The surface this antibody Fv covers on its target, a DUF3828 domain-containing protein from Hafniaceae, is made mostly of loops, with a few helical residues joining in. All structures and binding effects described here are computed estimates, and none has been tested in an experiment.

The target sequence: MIKILLLLTITLLTGCTSSNKNPAEQVANFYHFYLNTPNTFDGSVSLQPYLEKQTFDQLQKIAKEPEPDTLDADYFTQSQDIGSSWSTHIAVSAPTPAIGGITVEVTLGAANDIQQHLILWLVWQDGWKITRVQGDNEQFLYR

The starting antibody: VH: QVQLQESGPGLVKPSQTLSLTCSFSGFSLSRSTWTVGWIRQPSGKGLEWLAYIRSDGNKQYNPSLKSRLTISKDTSKNQVSLKITSVTAADTAVYFCARLRKGALGYWGQGTLVTVSS VL: DIQMTQSTSSLSASVGDRVTITCRASQRIIKSLAWYQQKPGKAVKLLIYYITKLDSGVPSRFSGSGSGTDYTLTISSLQQEDFATYFCQQNDYEGPTFGQGTKLEIK

Modelled complex:
Amino acid sequence: MIKILLLLTITLLTGCTSSNKNPAEQVANFYHFYLNTPNTFDGSVSLQPYLEKQTFDQLQKIAKEPEPDTLDADYFTQSQDIGSSWSTHIAVSAPTPAIGGITVEVTLGAANDIQQHLILWLVWQDGWKITRVQGDNEQFLYR
Amino acid sequence: QVQLQESGPGLVKPSQTLSLTCSFSGFSLSRSTWTVGWIRQPSGKGLEWLAYIRSDGNKQYNPSLKSRLTISKDTSKNQVSLKITSVTAADTAVYFCARLRKGALGYWGQGTLVTVSS
Amino acid sequence: DIQMTQSTSSLSASVGDRVTITCRASQRIIKSLAWYQQKPGKAVKLLIYYITKLDSGVPSRFSGSGSGTDYTLTISSLQQEDFATYFCQQNDYEGPTFGQGTKLEIK
Repeated sequence: MIKILLLLTITLLTGCTSSNKNPAEQVANFYHFYLNTPNTFDGSVSLQPYLEKQTFDQLQKIAKEPEPDTLDADYFTQSQDIGSSWSTHIAVSAPTPAIGGITVEVTLGAANDIQQHLILWLVWQDGWKITRVQGDNEQFLYR
Repeated sequence: QVQLQESGPGLVKPSQTLSLTCSFSGFSLSRSTWTVGWIRQPSGKGLEWLAYIRSDGNKQYNPSLKSRLTISKDTSKNQVSLKITSVTAADTAVYFCARLRKGALGYWGQGTLVTVSS
Repeated sequence: DIQMTQSTSSLSASVGDRVTITCRASQRIIKSLAWYQQKPGKAVKLLIYYITKLDSGVPSRFSGSGSGTDYTLTISSLQQEDFATYFCQQNDYEGPTFGQGTKLEIK
């Protein structure tokens, strides 16, 4: 009883006040926001709370370029289109230690739909922040 | 610079199979994430999407035409192809290949006219 | 399947006019709404992606707006080269669908 209540309390407080302290929950919240919020793309200012500062600044710079050849697909889905179930079917793995931070694996899409598999890299920057998204054929933010 | 060029037969008889090829320059189909599609436009009419093929081999078809369509890639030739079986006069159109960029068709070929006539 | 409706098939205007072309979706669109320009006998050109973002080389007199189901392409001061057919297109759901097109003609 006490152990179950304490776990529920910690989870609720972390999820309610700031999910950026739980990296898998932060990533799940990011994709729910990203795929369900109108007029949102990889250069949107609204992404700032989810992104490591240098990554955010670079995406802002790319969004202002007159030649849009740095990113050929959406950065956060690594895809040039979106599967119909991706906004409602977001699966995030437990974190794995990595140099400078952690990684999580993300699967977008229902099992009976086209799926996208991603590796997200996160660093601690006053909370867990996304710094890199890797698909099967990775797009690089820096050239 | 990215360029797309359609190639097709010009004239096809009813009930035959229409075969189209899109050739690419300025990027390689063996590299990175891409989606290529076919769109057609009957004379004086709007645009109709036919199919997508993605770099990972996943395909999507217009549901109303799915039973007659086959899209494929040949990365060694830097080409994408479309076949439409059992053609009728309703398949007479200009056929475009196009490549997605940021959720939109950012690169288009100039189009190739295909006429279905006996 | 999501339908895109351009209720105006043809629109007459003069050089210098402000022109608005509308597009309505049968379902809510989240981000992948585009506008295209086509001149007779020519390839299609992308004007606007992600509802509001101008493609490279597109003049600043073009703008896109909208959300939910209602979307607008605006040309703030029409130029001679802008007489063309304009298509909207969604790509958020199970393959793209196009509006029927709006032909912009010289008055």

Antibody residues are marked VH or VL and numbered sequentially along each chain. Each trial makes one mutation in the running best, which at first is the starting design.

Problem: VL R28, in CDR-L1, only grazes target P38. Does predicted binding go down after R28Y?

Solution: No, it stays about level. The tyrosine makes no lasting contact, which suggests that this position is peripheral. The running best is unchanged.

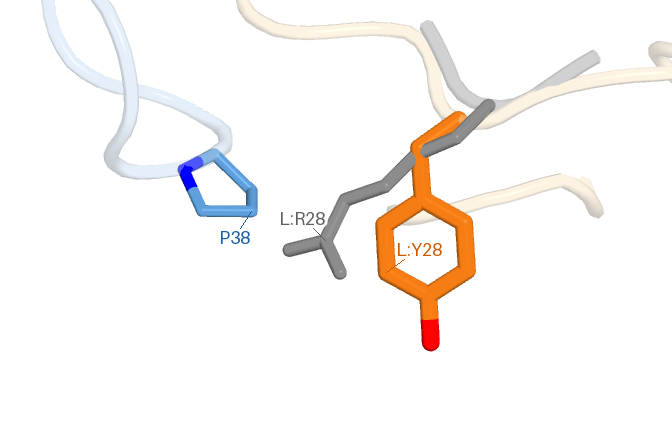
VL R28Y beside target P38, with the old side chain gray, the new one orange and the target residue blue. In every panel, a dashed line is a polar contact in that particular model; only those that persist from model to model count as bonds in the text.

Problem: VH K102, in CDR-H3, forms a salt bridge with target D42, rests against L71 and A73, and shares a backbone hydrogen bond with D72. Would the K102N variant lose grip?

Solution: Yes, its predicted grip loosens greatly, and no reliable bound arrangement emerges. Asparagine is short and neutral, so it probably cannot replace the charge pairing with target D42. The lysine stays.

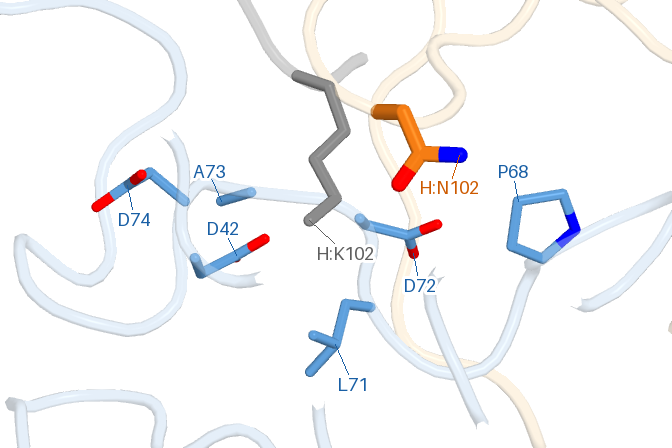
VH K102N with target D42, P68, L71, D72, A73 and D74.

Problem: VH R54, in CDR-H2, makes a salt bridge with target D81 and leans on I114. What is the expected affinity change for R54G?

Solution: A large decrease, so the arginine remains. The antibody can no longer be placed with confidence. Glycine has no side chain to supply either contact, and it may also make the loop more flexible.

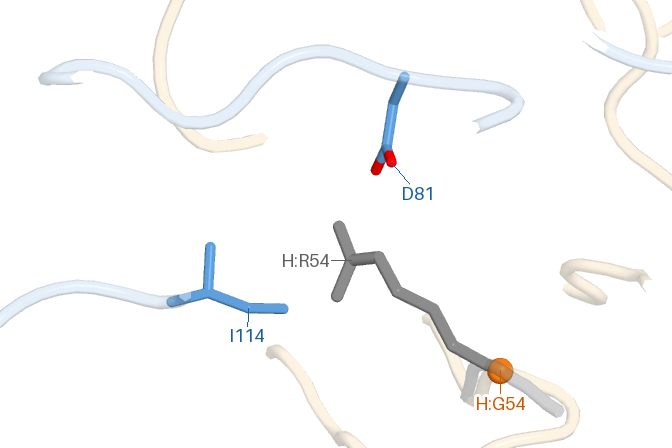
VH R54G, laid onto the earlier design's pose, with target D81 and I114.

Problem: VH R99, in CDR-H3, pairs its charge with target D72. What does R99D do to target engagement?

Solution: Engagement is predicted to be far weaker, and the mutation is dropped. There is no dependable structure to inspect, but putting one carboxylate opposite another likely turns attraction into repulsion.

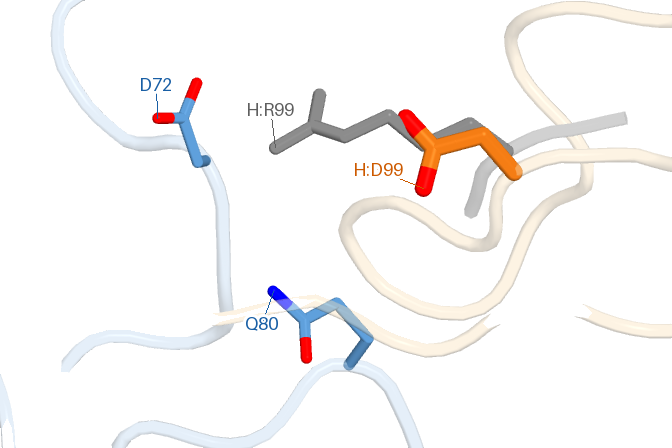
VH R99D with target D72 and Q80.

Problem: VL K31, in CDR-L1, hydrogen-bonds to the backbone of target Y34 and T40 and touches I82. Does K31N improve binding, or is it a liability?

Solution: It is a major predicted liability and leaves the binding mode uncertain. Asparagine can donate hydrogen bonds too, but it may lack the reach and charge that suit lysine to these backbone carbonyls. VL K31 is retained.

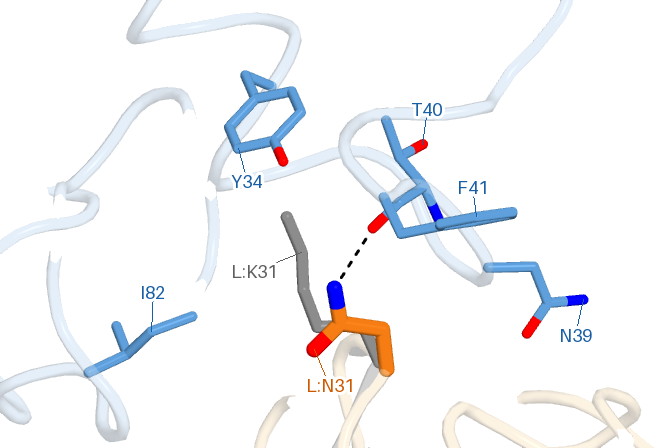
VL K31N with target Y34, N39, T40, F41 and I82.

Problem: VH R101, in CDR-H3, lies against target P68. Is R101Y deleterious to binding?

Solution: Yes, modelled binding is weaker, so the running best stands. The tyrosine only brushes target P68, L71, D72 and Q80, and VL S56 loses its hydrogen bond to target E67. A rigid, neutral ring seems to suit this acidic loop less well than a flexible, positive side chain.

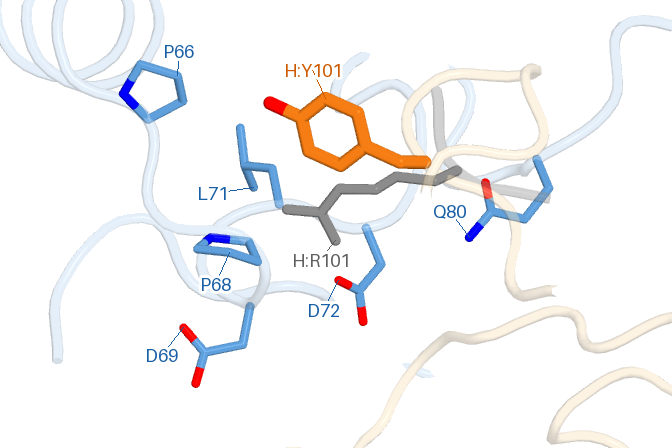
VH R101Y with target P66, P68, D69, L71, D72 and Q80.

Problem: Return to VH R54, with its salt bridge to target D81 and its contact with I114. Does predicted binding go down after R54T?

Solution: Yes, it goes down sharply, with no convincing placement on the target. Threonine fares badly just as glycine does, which points to the loss of arginine's length and charge more than to loop flexibility. The mutation is set aside.

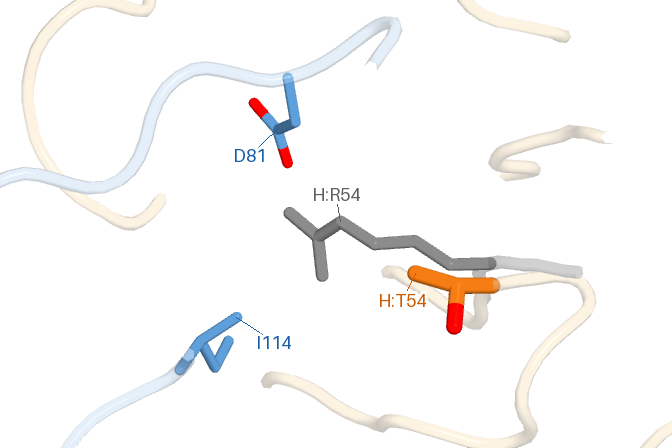
VH R54T with target D81 and I114.

Problem: VH K102 bridges to target D42 and also contacts L71, D72 and A73. Would the K102R variant lose grip?

Solution: No, its predicted grip tightens, and it becomes the running best. Arginine keeps the salt bridge, the backbone bond and the packing against target L71. Packing against target A73 disappears, as does the bond from VL K31 to target Y34. The broad guanidinium group may pair better with aspartate, though the contacts alone do not explain the gain.

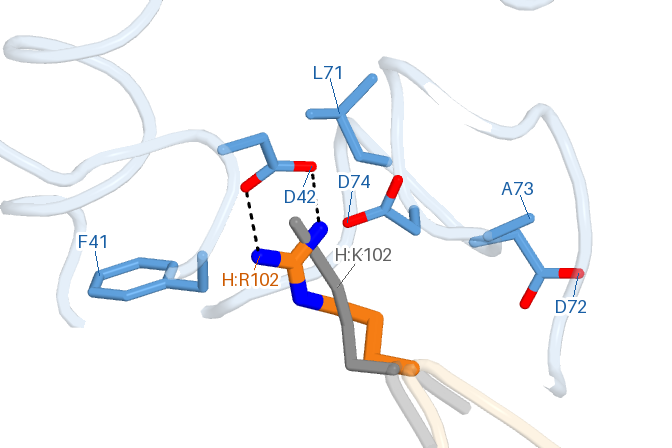
VH K102R with target F41, D42, L71, D72, A73 and D74.

Problem: VH L100, in CDR-H3, sits against target Q80 and D81. What is the expected affinity change for L100N?

Solution: A decrease, so the leucine stays. Asparagine still meets target Q80 but loses D81. VL I30 gives up its backbone bond to target N39, and VL S56 its contact with P68, while new VL contacts appear at target Y34, P66 and S84. Leucine's nonpolar bulk may help seat the loop in a way those additions cannot make up for.

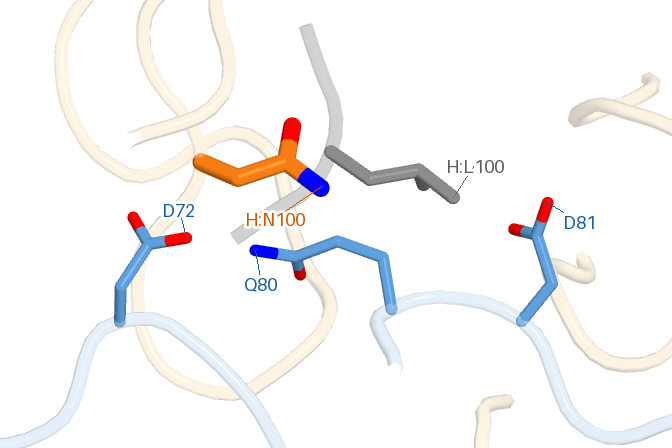
VH L100N with target D72, Q80 and D81.

Problem: In the running best, VH R101 makes only light contact with target P68 and D72. What does R101S do to engagement?

Solution: Predicted engagement is much weaker, and the mutation is discarded. Serine keeps those light contacts, but the antibody shifts. VH R102 loses its packing against target L71 and its backbone bond to D72. VL I30 loses its bond to target N39, although VL K31 regains one to Y34. The arginine at VH 101 may therefore help position the wider interface.

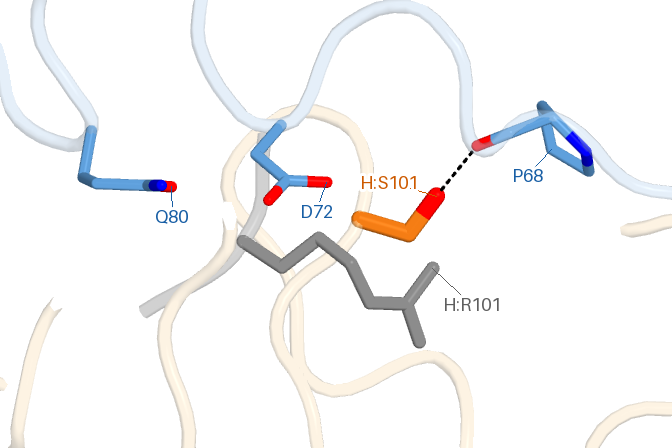
VH R101S with target P68, D72 and Q80.

Problem: Consider VH R101 again, skimming target P68 and D72. Does R101E improve binding, or is it a liability?

Solution: It is a severe predicted liability, yielding no trustworthy complex. Glutamate is probably repelled by the target loop carrying E67, D69 and D72. Tyrosine, serine and glutamate all remove a positive charge, which may be their shared problem. The arginine stays.

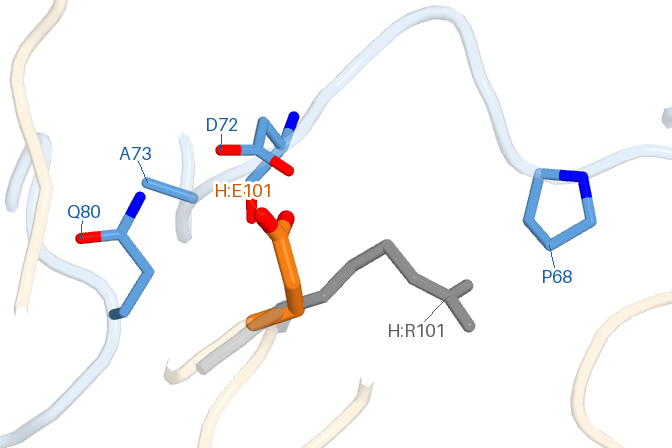
VH R101E, laid onto the earlier design's pose, with target P68, D72, A73 and Q80.

Problem: VH R102 holds the salt bridge to target D42, touches L71 and bonds to the backbone of D72. Is R102L deleterious to binding?

Solution: Yes, it is predicted to be strongly deleterious, and the bound arrangement becomes unclear. Polar asparagine and greasy leucine both do poorly where lysine and arginine serve, so positive charge on a long side chain looks like the key feature. VH R102 is kept.

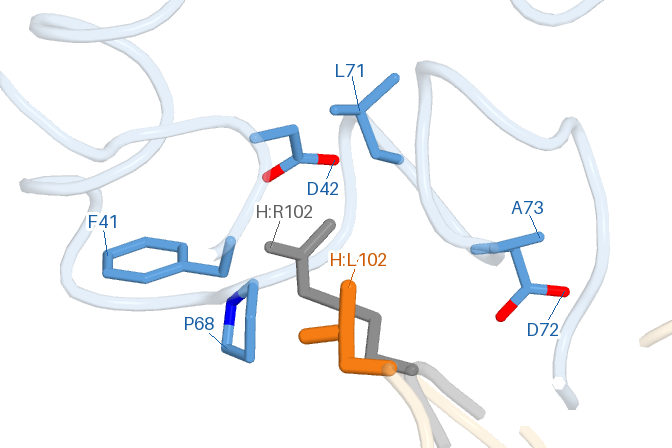
VH R102L with target F41, D42, P68, L71, D72 and A73.

Problem: In the running best, VL I30 of CDR-L1 meets the target through a backbone hydrogen bond with N39. Does predicted binding go down after I30Y?

Solution: No, it goes up, and the mutation joins VH K102R in the running best. Tyrosine keeps that bond, adds hydrogen bonds to the backbone of target Y34 and T40, and nestles among L35, T37, P38 and I82. Its ring likely fills space that isoleucine leaves open, while its hydroxyl can satisfy polar backbone groups.

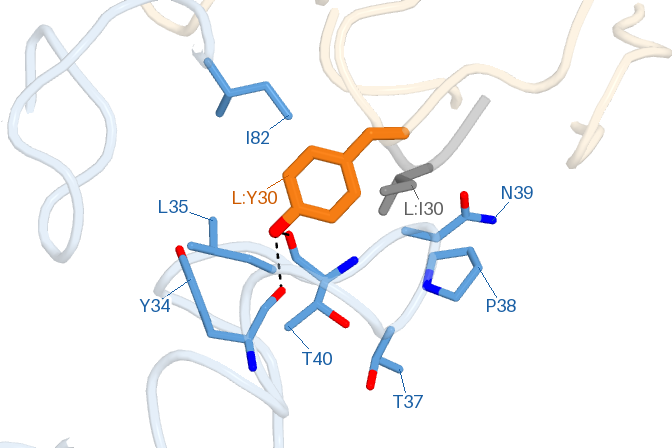
VL I30Y with target Y34, L35, T37, P38, N39, T40 and I82.

Problem: VH W34, in CDR-H1, has no consistent contact with the target. Would the W34R variant lose grip?

Solution: No, its modelled grip tightens, and the mutation is carried forward. The arginine only just reaches target D72. Neighbouring VH T33 trades a hydrogen bond to target N137 for packing against A73 and Q139, and VL K31 gains contact with target N39. Extra positive charge near an aspartate may help, as may these adjustments.

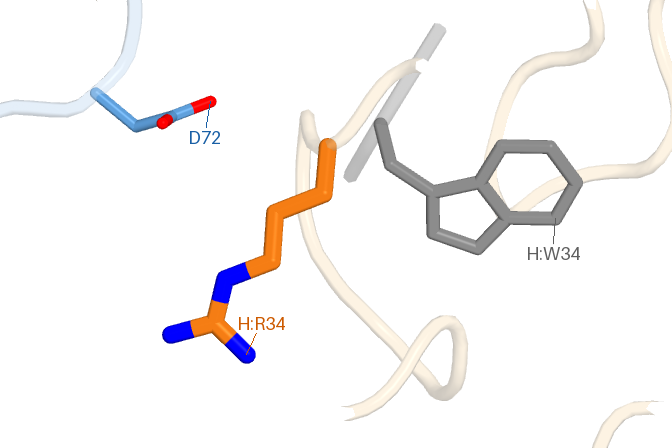
VH W34R with target D72.

The best design overall combines VH W34R/K102R with VL I30Y and is predicted to bind far better than the start.

Its sequence: VH: QVQLQESGPGLVKPSQTLSLTCSFSGFSLSRSTRTVGWIRQPSGKGLEWLAYIRSDGNKQYNPSLKSRLTISKDTSKNQVSLKITSVTAADTAVYFCARLRRGALGYWGQGTLVTVSS VL: DIQMTQSTSSLSASVGDRVTITCRASQRIYKSLAWYQQKPGKAVKLLIYYITKLDSGVPSRFSGSGSGTDYTLTISSLQQEDFATYFCQQNDYEGPTFGQGTKLEIK

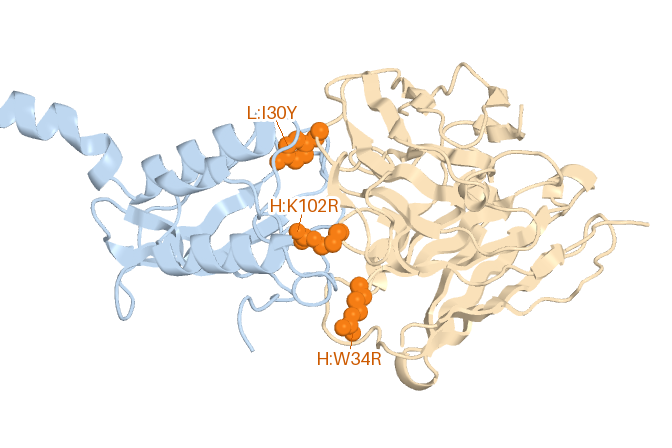
The whole final complex, with the target pale blue, the antibody pale orange and the side chains that differ from the start as orange spheres.

So what does this target want? The predictions favor long, positive side chains facing its acidic loops. VH R99 pairs with target D72, and VH 102 pairs with target D42, with arginine preferred over lysine. Arginine is also favored at VH 34 and VH 101 despite modest direct contact. VH R54 is worth keeping because both replacements fare badly, although its salt bridge is not among the final model's contacts.

Around those charges, the predictions favor leucine at VH 100 against target Q80, and tyrosine at VL 30 with lysine at VL 31 to pack and hydrogen-bond around target Y34 and T40. VL 28 appears tolerant, judging by one substitution. The changes to avoid are shortening or neutralizing the basic residues within the interface, swapping VH L100 for a small polar residue, and placing an acid at VH 99 or VH 101.